Designing a nanobody against a Bacteroidales RNA-binding protein

A glutamate lies among valine, leucine and isoleucine side chains, a charged group on an otherwise oily stretch of helix. It marks the site where a nanobody is modelled against this RNA-binding protein from Bacteroidales. All structures and changes in binding described here are computed, and none is measured.

The target sequence is: MDRINARKISDVLKEFLRENKLDRKFKERELMESWEEMVGRTINRSTKKIYIRERKLFVVLSSSVVRNELHMLKEEIVRKLNEKIGEEIITELVLK

The starting nanobody is: EVQLVESGGGLVQAGGSLRLSCVASGIDIEDNYIAWYRQPPGNERDWVATILGENEFYADSVKGRFTVSRDNAKNTLYLQMNSLEPEDTATYYCWDLASEIWGQGTLVTVSS

Predicted starting complex, target first:
Amino acid sequence: MDRINARKISDVLKEFLRENKLDRKFKERELMESWEEMVGRTINRSTKKIYIRERKLFVVLSSSVVRNELHMLKEEIVRKLNEKIGEEIITELVLK
Amino acid sequence: EVQLVESGGGLVQAGGSLRLSCVASGIDIEDNYIAWYRQPPGNERDWVATILGENEFYADSVKGRFTVSRDNAKNTLYLQMNSLEPEDTATYYCWDLASEIWGQGTLVTVSS
Repeated sequence: MDRINARKISDVLKEFLRENKLDRKFKERELMESWEEMVGRTINRSTKKIYIRERKLFVVLSSSVVRNELHMLKEEIVRKLNEKIGEEIITELVLK
Repeated sequence: EVQLVESGGGLVQAGGSLRLSCVASGIDIEDNYIAWYRQPPGNERDWVATILGENEFYADSVKGRFTVSRDNAKNTLYLQMNSLEPEDTATYYCWDLASEIWGQGTLVTVSS
């Protein structure tokens, strides 16, 4: 592989990684923005903070009643949020 | 003041169908979490189904047989129950998460 081909391959790899990182960040934001749609306004008002880390969606809630009820729905919520995006962005919902 | 009124219960033979209604007042069901629960004779209340946003959620024991739906214009939540079994015999309740109010319930009896 000559010097020109090695540089071209490195540039393609860098661009691929950059595009996938940006694409993932965009999809993570879209998933988090769909939270109100998923849970409705009343439950969303109890949501203090929402973020993604290590493929987990963290949702900090101000009400234990809300947290307990959503706990029963966790697995299905994860599935439906990913389904809306069209790929598996998160693997787990963590209710705090 | 939040009020939930269930109706549609009755006696039905196994394999039959019933449709329950839950009419809400004092809240909009579109913006709130309202769930169907049931209490079998001598047992605790168990979650059955809910609509959250535009998504339907079901307990494993009723998946494929029950369908929850709503009519926002009538402010009413529905539970269509098909292929009923004797173990579905219970008093069925609506519950509103935000107010923590229960309806008075509607009795469903499934005979063998």

Numbering runs sequentially along each chain and follows no antibody scheme. The glutamate is the target's Glu69, which accepts hydrogen bonds from the binder's Tyr33 and Tyr37. Each design is made from, and compared with, the best so far, called the parent sequence.

1. If the binder carried Phe57Tyr, would its predicted binding get stronger? No, it would stay about the same. In CDR2, either ring rests against the target's Leu73, Glu76, Ile77 and Lys80. The added hydroxyl finds no new partner and appears to cost nothing. The parent sequence keeps Phe57.

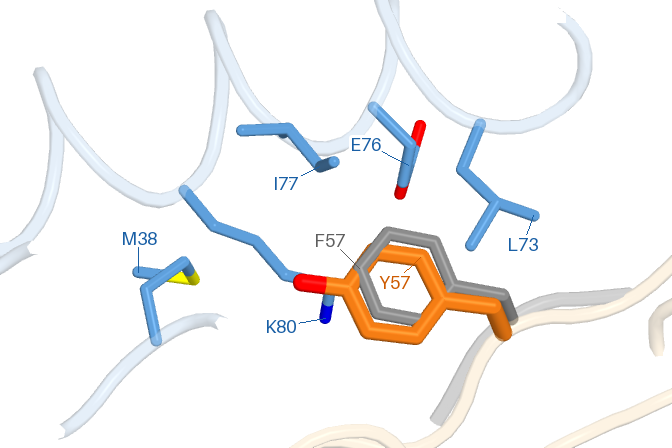
Phe57Tyr beside the target's Leu73, Glu76, Ile77 and Lys80, with the old side chain gray, the new one orange and target residues blue. In every panel, a dashed line is a polar contact in that particular model; the text counts only contacts that most of the models share.

2. Is predicted binding stronger or weaker with Leu97Gln? Much weaker. The leucine in CDR3 lies against the target's Val65, Val66 and Glu69, whereas the glutamine variant cannot be placed reliably on the target. A polar amide is probably a poor match for the valines, and Leu97 stays.

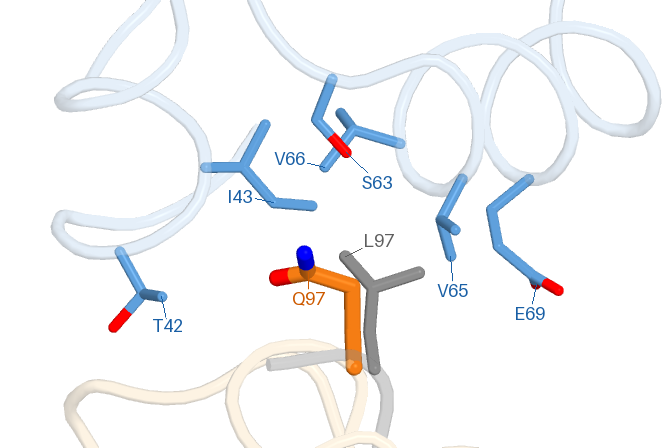
Leu97Gln near the target's Val65, Val66 and Glu69.

3. Does Tyr33Phe reduce the binder's modelled hold on the target? Yes, greatly. This CDR1 tyrosine contacts the target's Ile43, Glu69 and Leu73 and hydrogen-bonds to Glu69. With phenylalanine, no dependable binding arrangement emerges. Only the hydroxyl is removed, which suggests that the glutamate needs this polar partner in its oily surroundings. Tyr33 is retained.

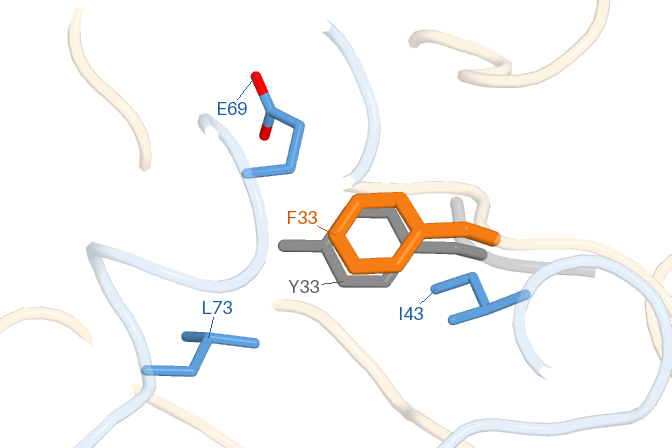
Tyr33Phe with the target's Ile43, Glu69 and Leu73.

4. Would Gly53Trp be expected to strengthen binding? No, it would weaken it instead. The CDR2 glycine only grazes the target's Glu37 and Met38. Tryptophan leans on both, while the binder's Leu97 loses contact with the target's Glu69. Covering more surface here is apparently not enough, though the contacts do not clearly explain the decline. The mutation is dropped.

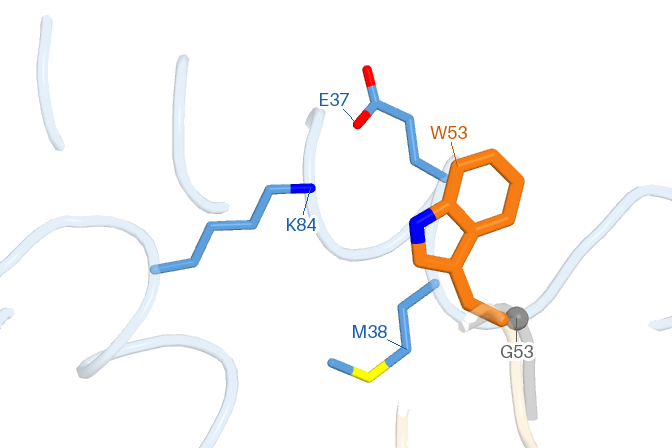
Gly53Trp near the target's Glu37, Met38 and Lys84.

5. Which word fits the computed binding of Gly53Asn, stronger or weaker? Stronger. Where glycine made only a glancing contact, asparagine hydrogen-bonds to the backbone of the target's Glu37, and the binder's Leu52 gains contact with the target's Ile43. Binder Leu97 leaves target Glu69, just as with tryptophan, so that loss cannot explain the difference. A compact amide likely suits the backbone near this helix end. This design becomes the parent sequence.

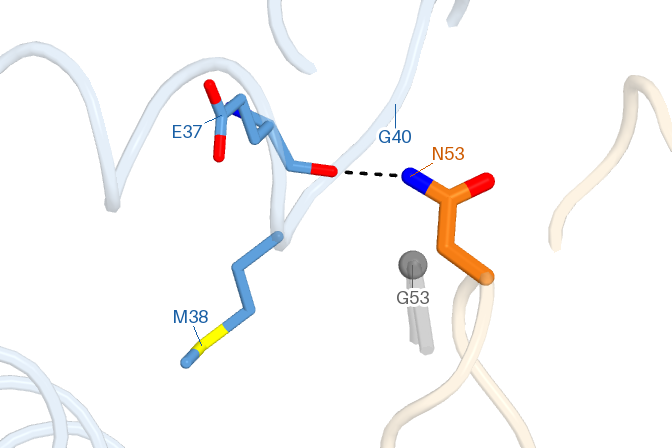
Gly53Asn beside the target's Glu37, Met38 and Gly40.

6. Does Glu100Gly loosen the predicted hold? Yes, by a large margin. The CDR3 glutamate rests on the target's Val65, and glycine keeps no lasting contact. The binder's Tyr33 also loses the target's Leu73, while binder Leu97 trades target Ile43 for Glu69. Removing the side chain may both uncover the valine and make the loop too flexible. Glu100 stays.

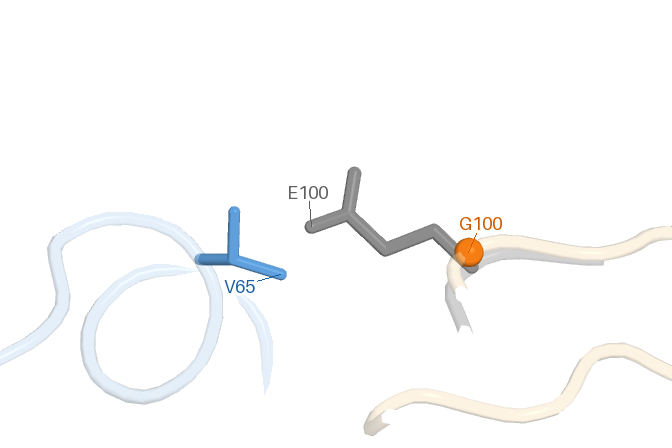
Glu100Gly next to the target's Val65.

7. With Thr50Asp, would the modelled binding get stronger? No, it would be far weaker. The CDR2 threonine touches the target's Leu73, but the aspartate variant yields no trustworthy complex. A negative charge beside that leucine, and near the target's Glu69, is plausibly costly to bury. The parent sequence keeps threonine.

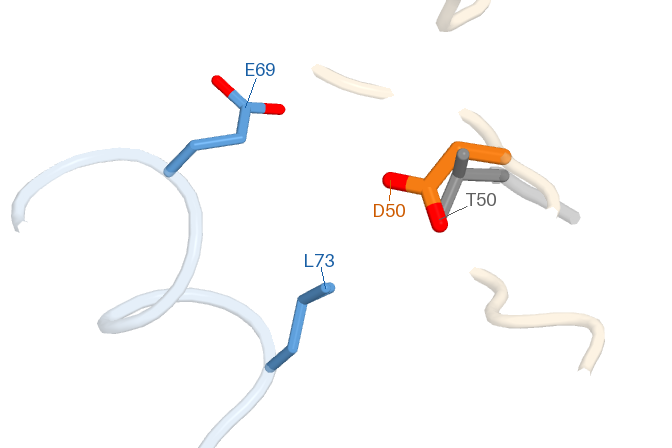
Thr50Asp near the target's Glu69 and Leu73.

8. Stronger or weaker: what is predicted for Ala98Gly? Neither, as the two are about equal. Alanine and glycine at this CDR3 position both just brush the target's Thr42, so the methyl group seems to contribute little. The binder's Phe57 loses contact with the target's Met38 at no evident cost. The mutation is not adopted.

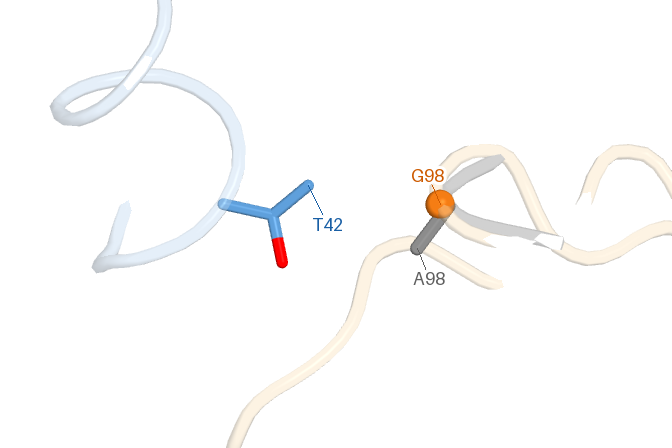
Ala98Gly beside the target's Thr42.

9. Does Ala98Glu reduce the computed hold? No, it is essentially unaffected. Unlike alanine, glutamate settles against the target's Thr42, hydrogen-bonds to it and forms a salt bridge with the target's Arg45. These gains may be offset by the cost of taking charged groups out of water. Ala98 remains.

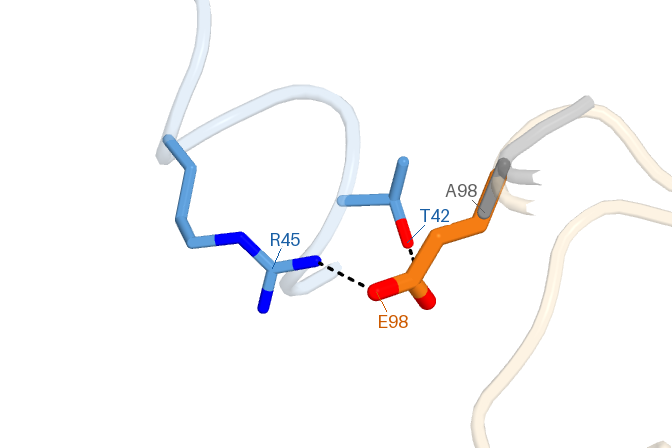
Ala98Glu with the target's Thr42 and Arg45.

10. If the binder carried Leu52Phe, would stronger binding be predicted? No, much weaker binding. The CDR2 leucine meets the target's Met38, Val39 and Ile43. Phenylalanine keeps the first two but misses Ile43, and the binder's Thr50 comes off the target's Leu73. The ring may be too bulky to let the surfaces close together, and it is discarded.

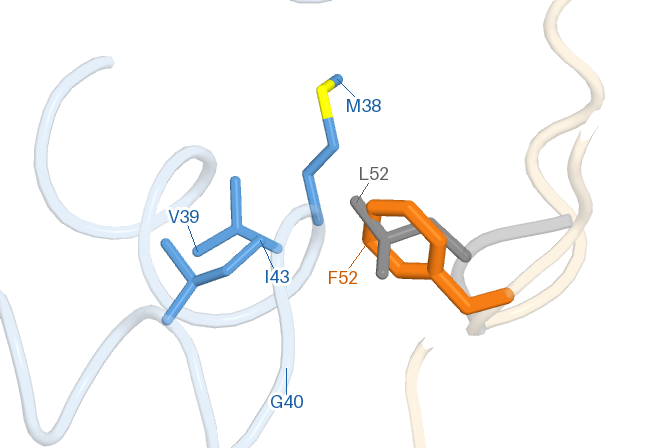
Leu52Phe among the target's Met38, Val39, Gly40 and Ile43.

11. Should Leu97Tyr bind more strongly or more weakly in the model? Far more weakly. In the current parent sequence, leucine nestles against the target's Ile43, Val65 and Val66. Tyrosine, like glutamine earlier, leaves the binder without a reliable placement. Together they suggest that this patch prefers a nonpolar side chain of moderate size, and Leu97 is kept.

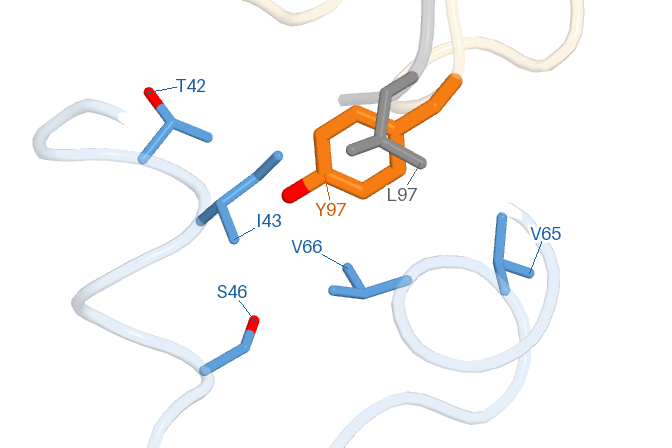
Leu97Tyr near the target's Thr42, Ile43, Val65 and Val66.

12. Does Thr50Tyr weaken the predicted grip? Yes, severely. Threonine contacts the target's Leu73, while the tyrosine variant has no convincing bound structure. Since aspartate also fares badly, the space probably accommodates neither a charge nor a large ring. Thr50 stays.

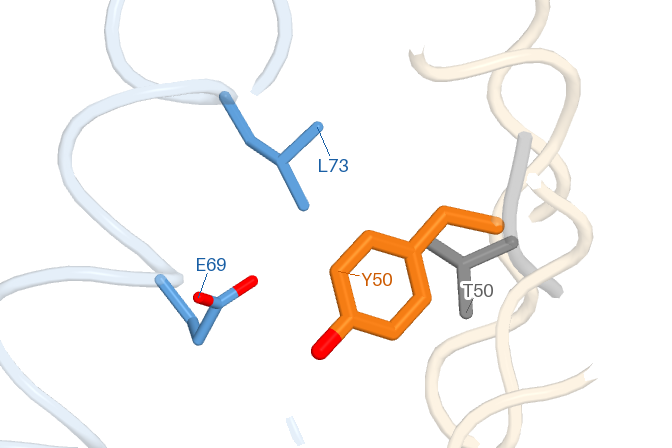
Thr50Tyr beside the target's Glu69 and Leu73.

13. Would Leu52Ala make the computed binding stronger? Yes, it would. Of leucine's contacts with the target's Met38, Val39 and Ile43, alanine keeps only Val39. Binder residues Thr50, Asn55 and Phe57 also lose target Leu73, Lys80 and Met38, respectively, but Asn55 gains a hydrogen bond to the backbone of the target's Glu37. Phenylalanine likewise loses the Ile43 and Leu73 contacts, so size is the likelier distinction: a small residue may let CDR2 settle closer. This design becomes the parent sequence.

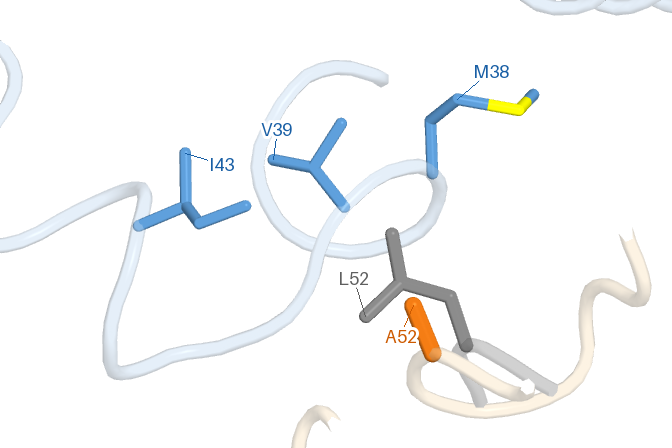
Leu52Ala with the target's Met38, Val39 and Ile43.

14. Is Glu100Gln a stronger or a weaker binder by prediction? Neither; they are about level. Glutamine lies against the target's Val65 as glutamate does. Set beside the glycine result, this implies that the body of the side chain matters more than its charge. The parent sequence is unchanged.

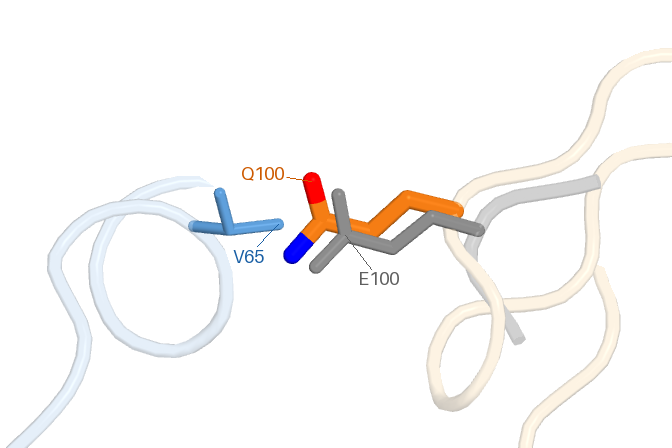
Glu100Gln next to the target's Val65.

15. Does Asn55Tyr lessen the modelled hold? Yes, it does. The CDR2 asparagine touches the target's Met38 and hydrogen-bonds to the backbone of its Glu37. Tyrosine contacts both but gives up that bond, forming one to the target's Lys84. Binder Phe57 regains target Met38, and binder Tyr58 makes a backbone hydrogen bond to target Glu76. However, binder Ala52 loses target Val39, and binder Lys63 approaches the like-charged target Arg79. The gains apparently fail to cover the losses, so Asn55 stays.

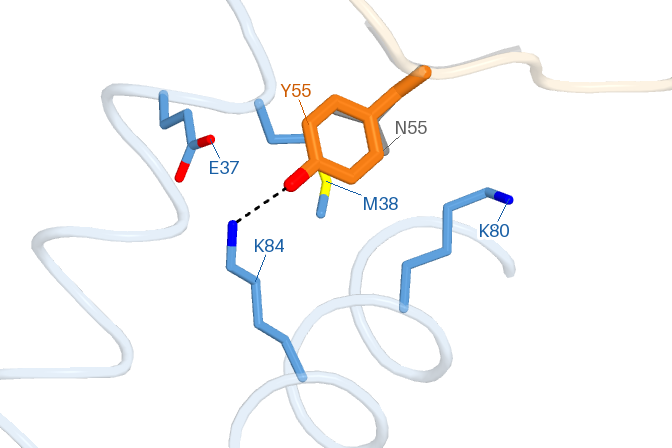
Asn55Tyr near the target's Glu37, Met38, Lys80 and Lys84.

16. If the binder had Asn55Asp, would its expected binding improve? No, it would weaken. Aspartate keeps the target's Met38 and forms salt bridges with its Lys80 and Lys84, and binder Phe57 again reaches Met38. Yet aspartate lacks the amide that can donate a hydrogen bond to the target's Glu37 backbone. Both replacements lose this bond, which suggests it is worth more than links to flexible lysines. Asn55 is kept.

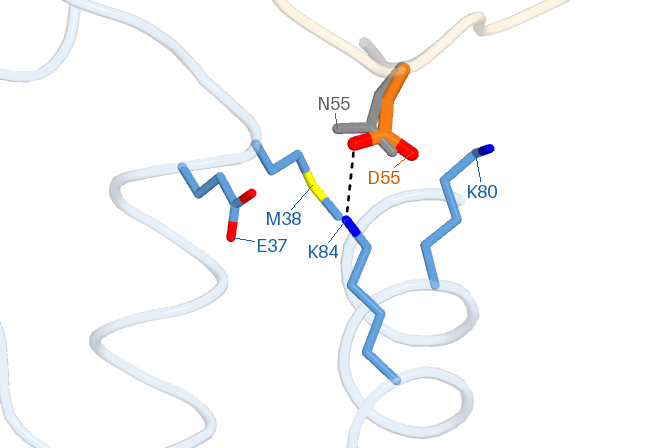
Asn55Asp with the target's Glu37, Met38, Lys80 and Lys84.

17. Does the prediction for Glu56Gln come out stronger or weaker? Neither; it is about the same. Both versions of this CDR2 residue hydrogen-bond to the target's Lys80 through their own backbone, which would explain why the side chain makes little difference. Glu56 remains.

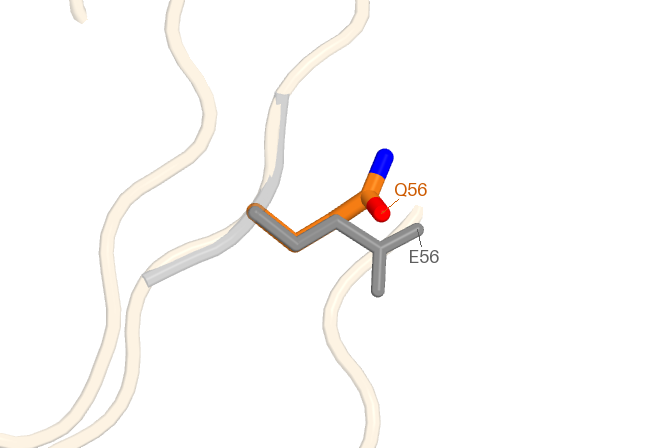
Glu56Gln, with no target residue close enough to be drawn.

18. Does Asn32Asp reduce the predicted hold? No, the hold becomes firmer. This CDR1 asparagine hydrogen-bonds to the target's Thr42 in the starting design but scarcely reaches it in the parent sequence. Aspartate lies against the target's Arg41 and Thr42, hydrogen-bonds to both backbones and to the threonine side chain, and forms a salt bridge with the arginine. The binder's Glu30 adds a backbone hydrogen bond to target Arg41. A carboxylate probably suits the start of this helix, where backbone NH groups lack partners. The mutation is carried forward.

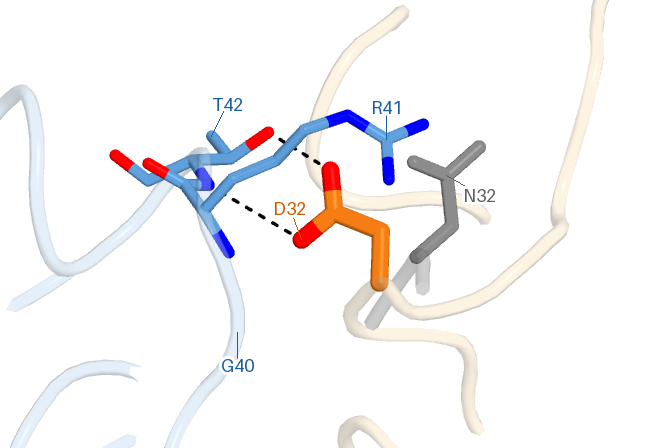
Asn32Asp beside the target's Gly40, Arg41 and Thr42.

The best design overall carries Asn32Asp + Leu52Ala + Gly53Asn. It is predicted to bind far better than the starting nanobody, and its interface is modelled with confidence.

Its sequence is: EVQLVESGGGLVQAGGSLRLSCVASGIDIEDDYIAWYRQPPGNERDWVATIANENEFYADSVKGRFTVSRDNAKNTLYLQMNSLEPEDTATYYCWDLASEIWGQGTLVTVSS

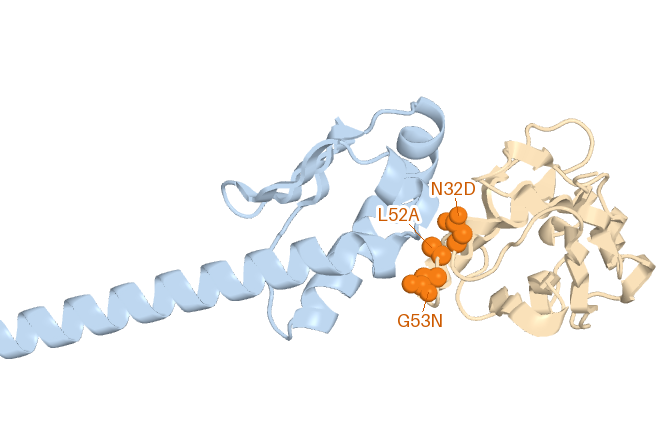
The whole final complex, with the target pale blue, the binder pale orange and side chains that differ from the start shown as orange spheres.

The predictions favor a close-fitting, largely nonpolar core around the target's Glu69. The binder's Tyr33 supplies a hydroxyl to that glutamate, and Leu97 covers target Ile43 and Val66. Binder position 57 takes either phenylalanine or tyrosine against target Leu73 and Ile77, and position 100 takes glutamate or glutamine. Binder Tyr37, Trp47 and Trp95 also contact the core, but are untested.

Around the core, the predictions favor short side chains: asparagines at binder positions 53 and 55 for the target's Glu37 backbone, aspartate at 32 for its Arg41 and Thr42, alanine at 52 and threonine at 50. Binder positions 56 and 98 tolerate the changes tried. The choices to avoid in the binder are large rings at 50, 52, 53, 55 and 97, aspartate at 50 or 55, glutamine at 97, glycine at 100 and loss of the hydroxyl at 33. New salt bridges alone do not ensure a predicted gain, and each mutation that helps brings a hydrogen bond to the target's backbone.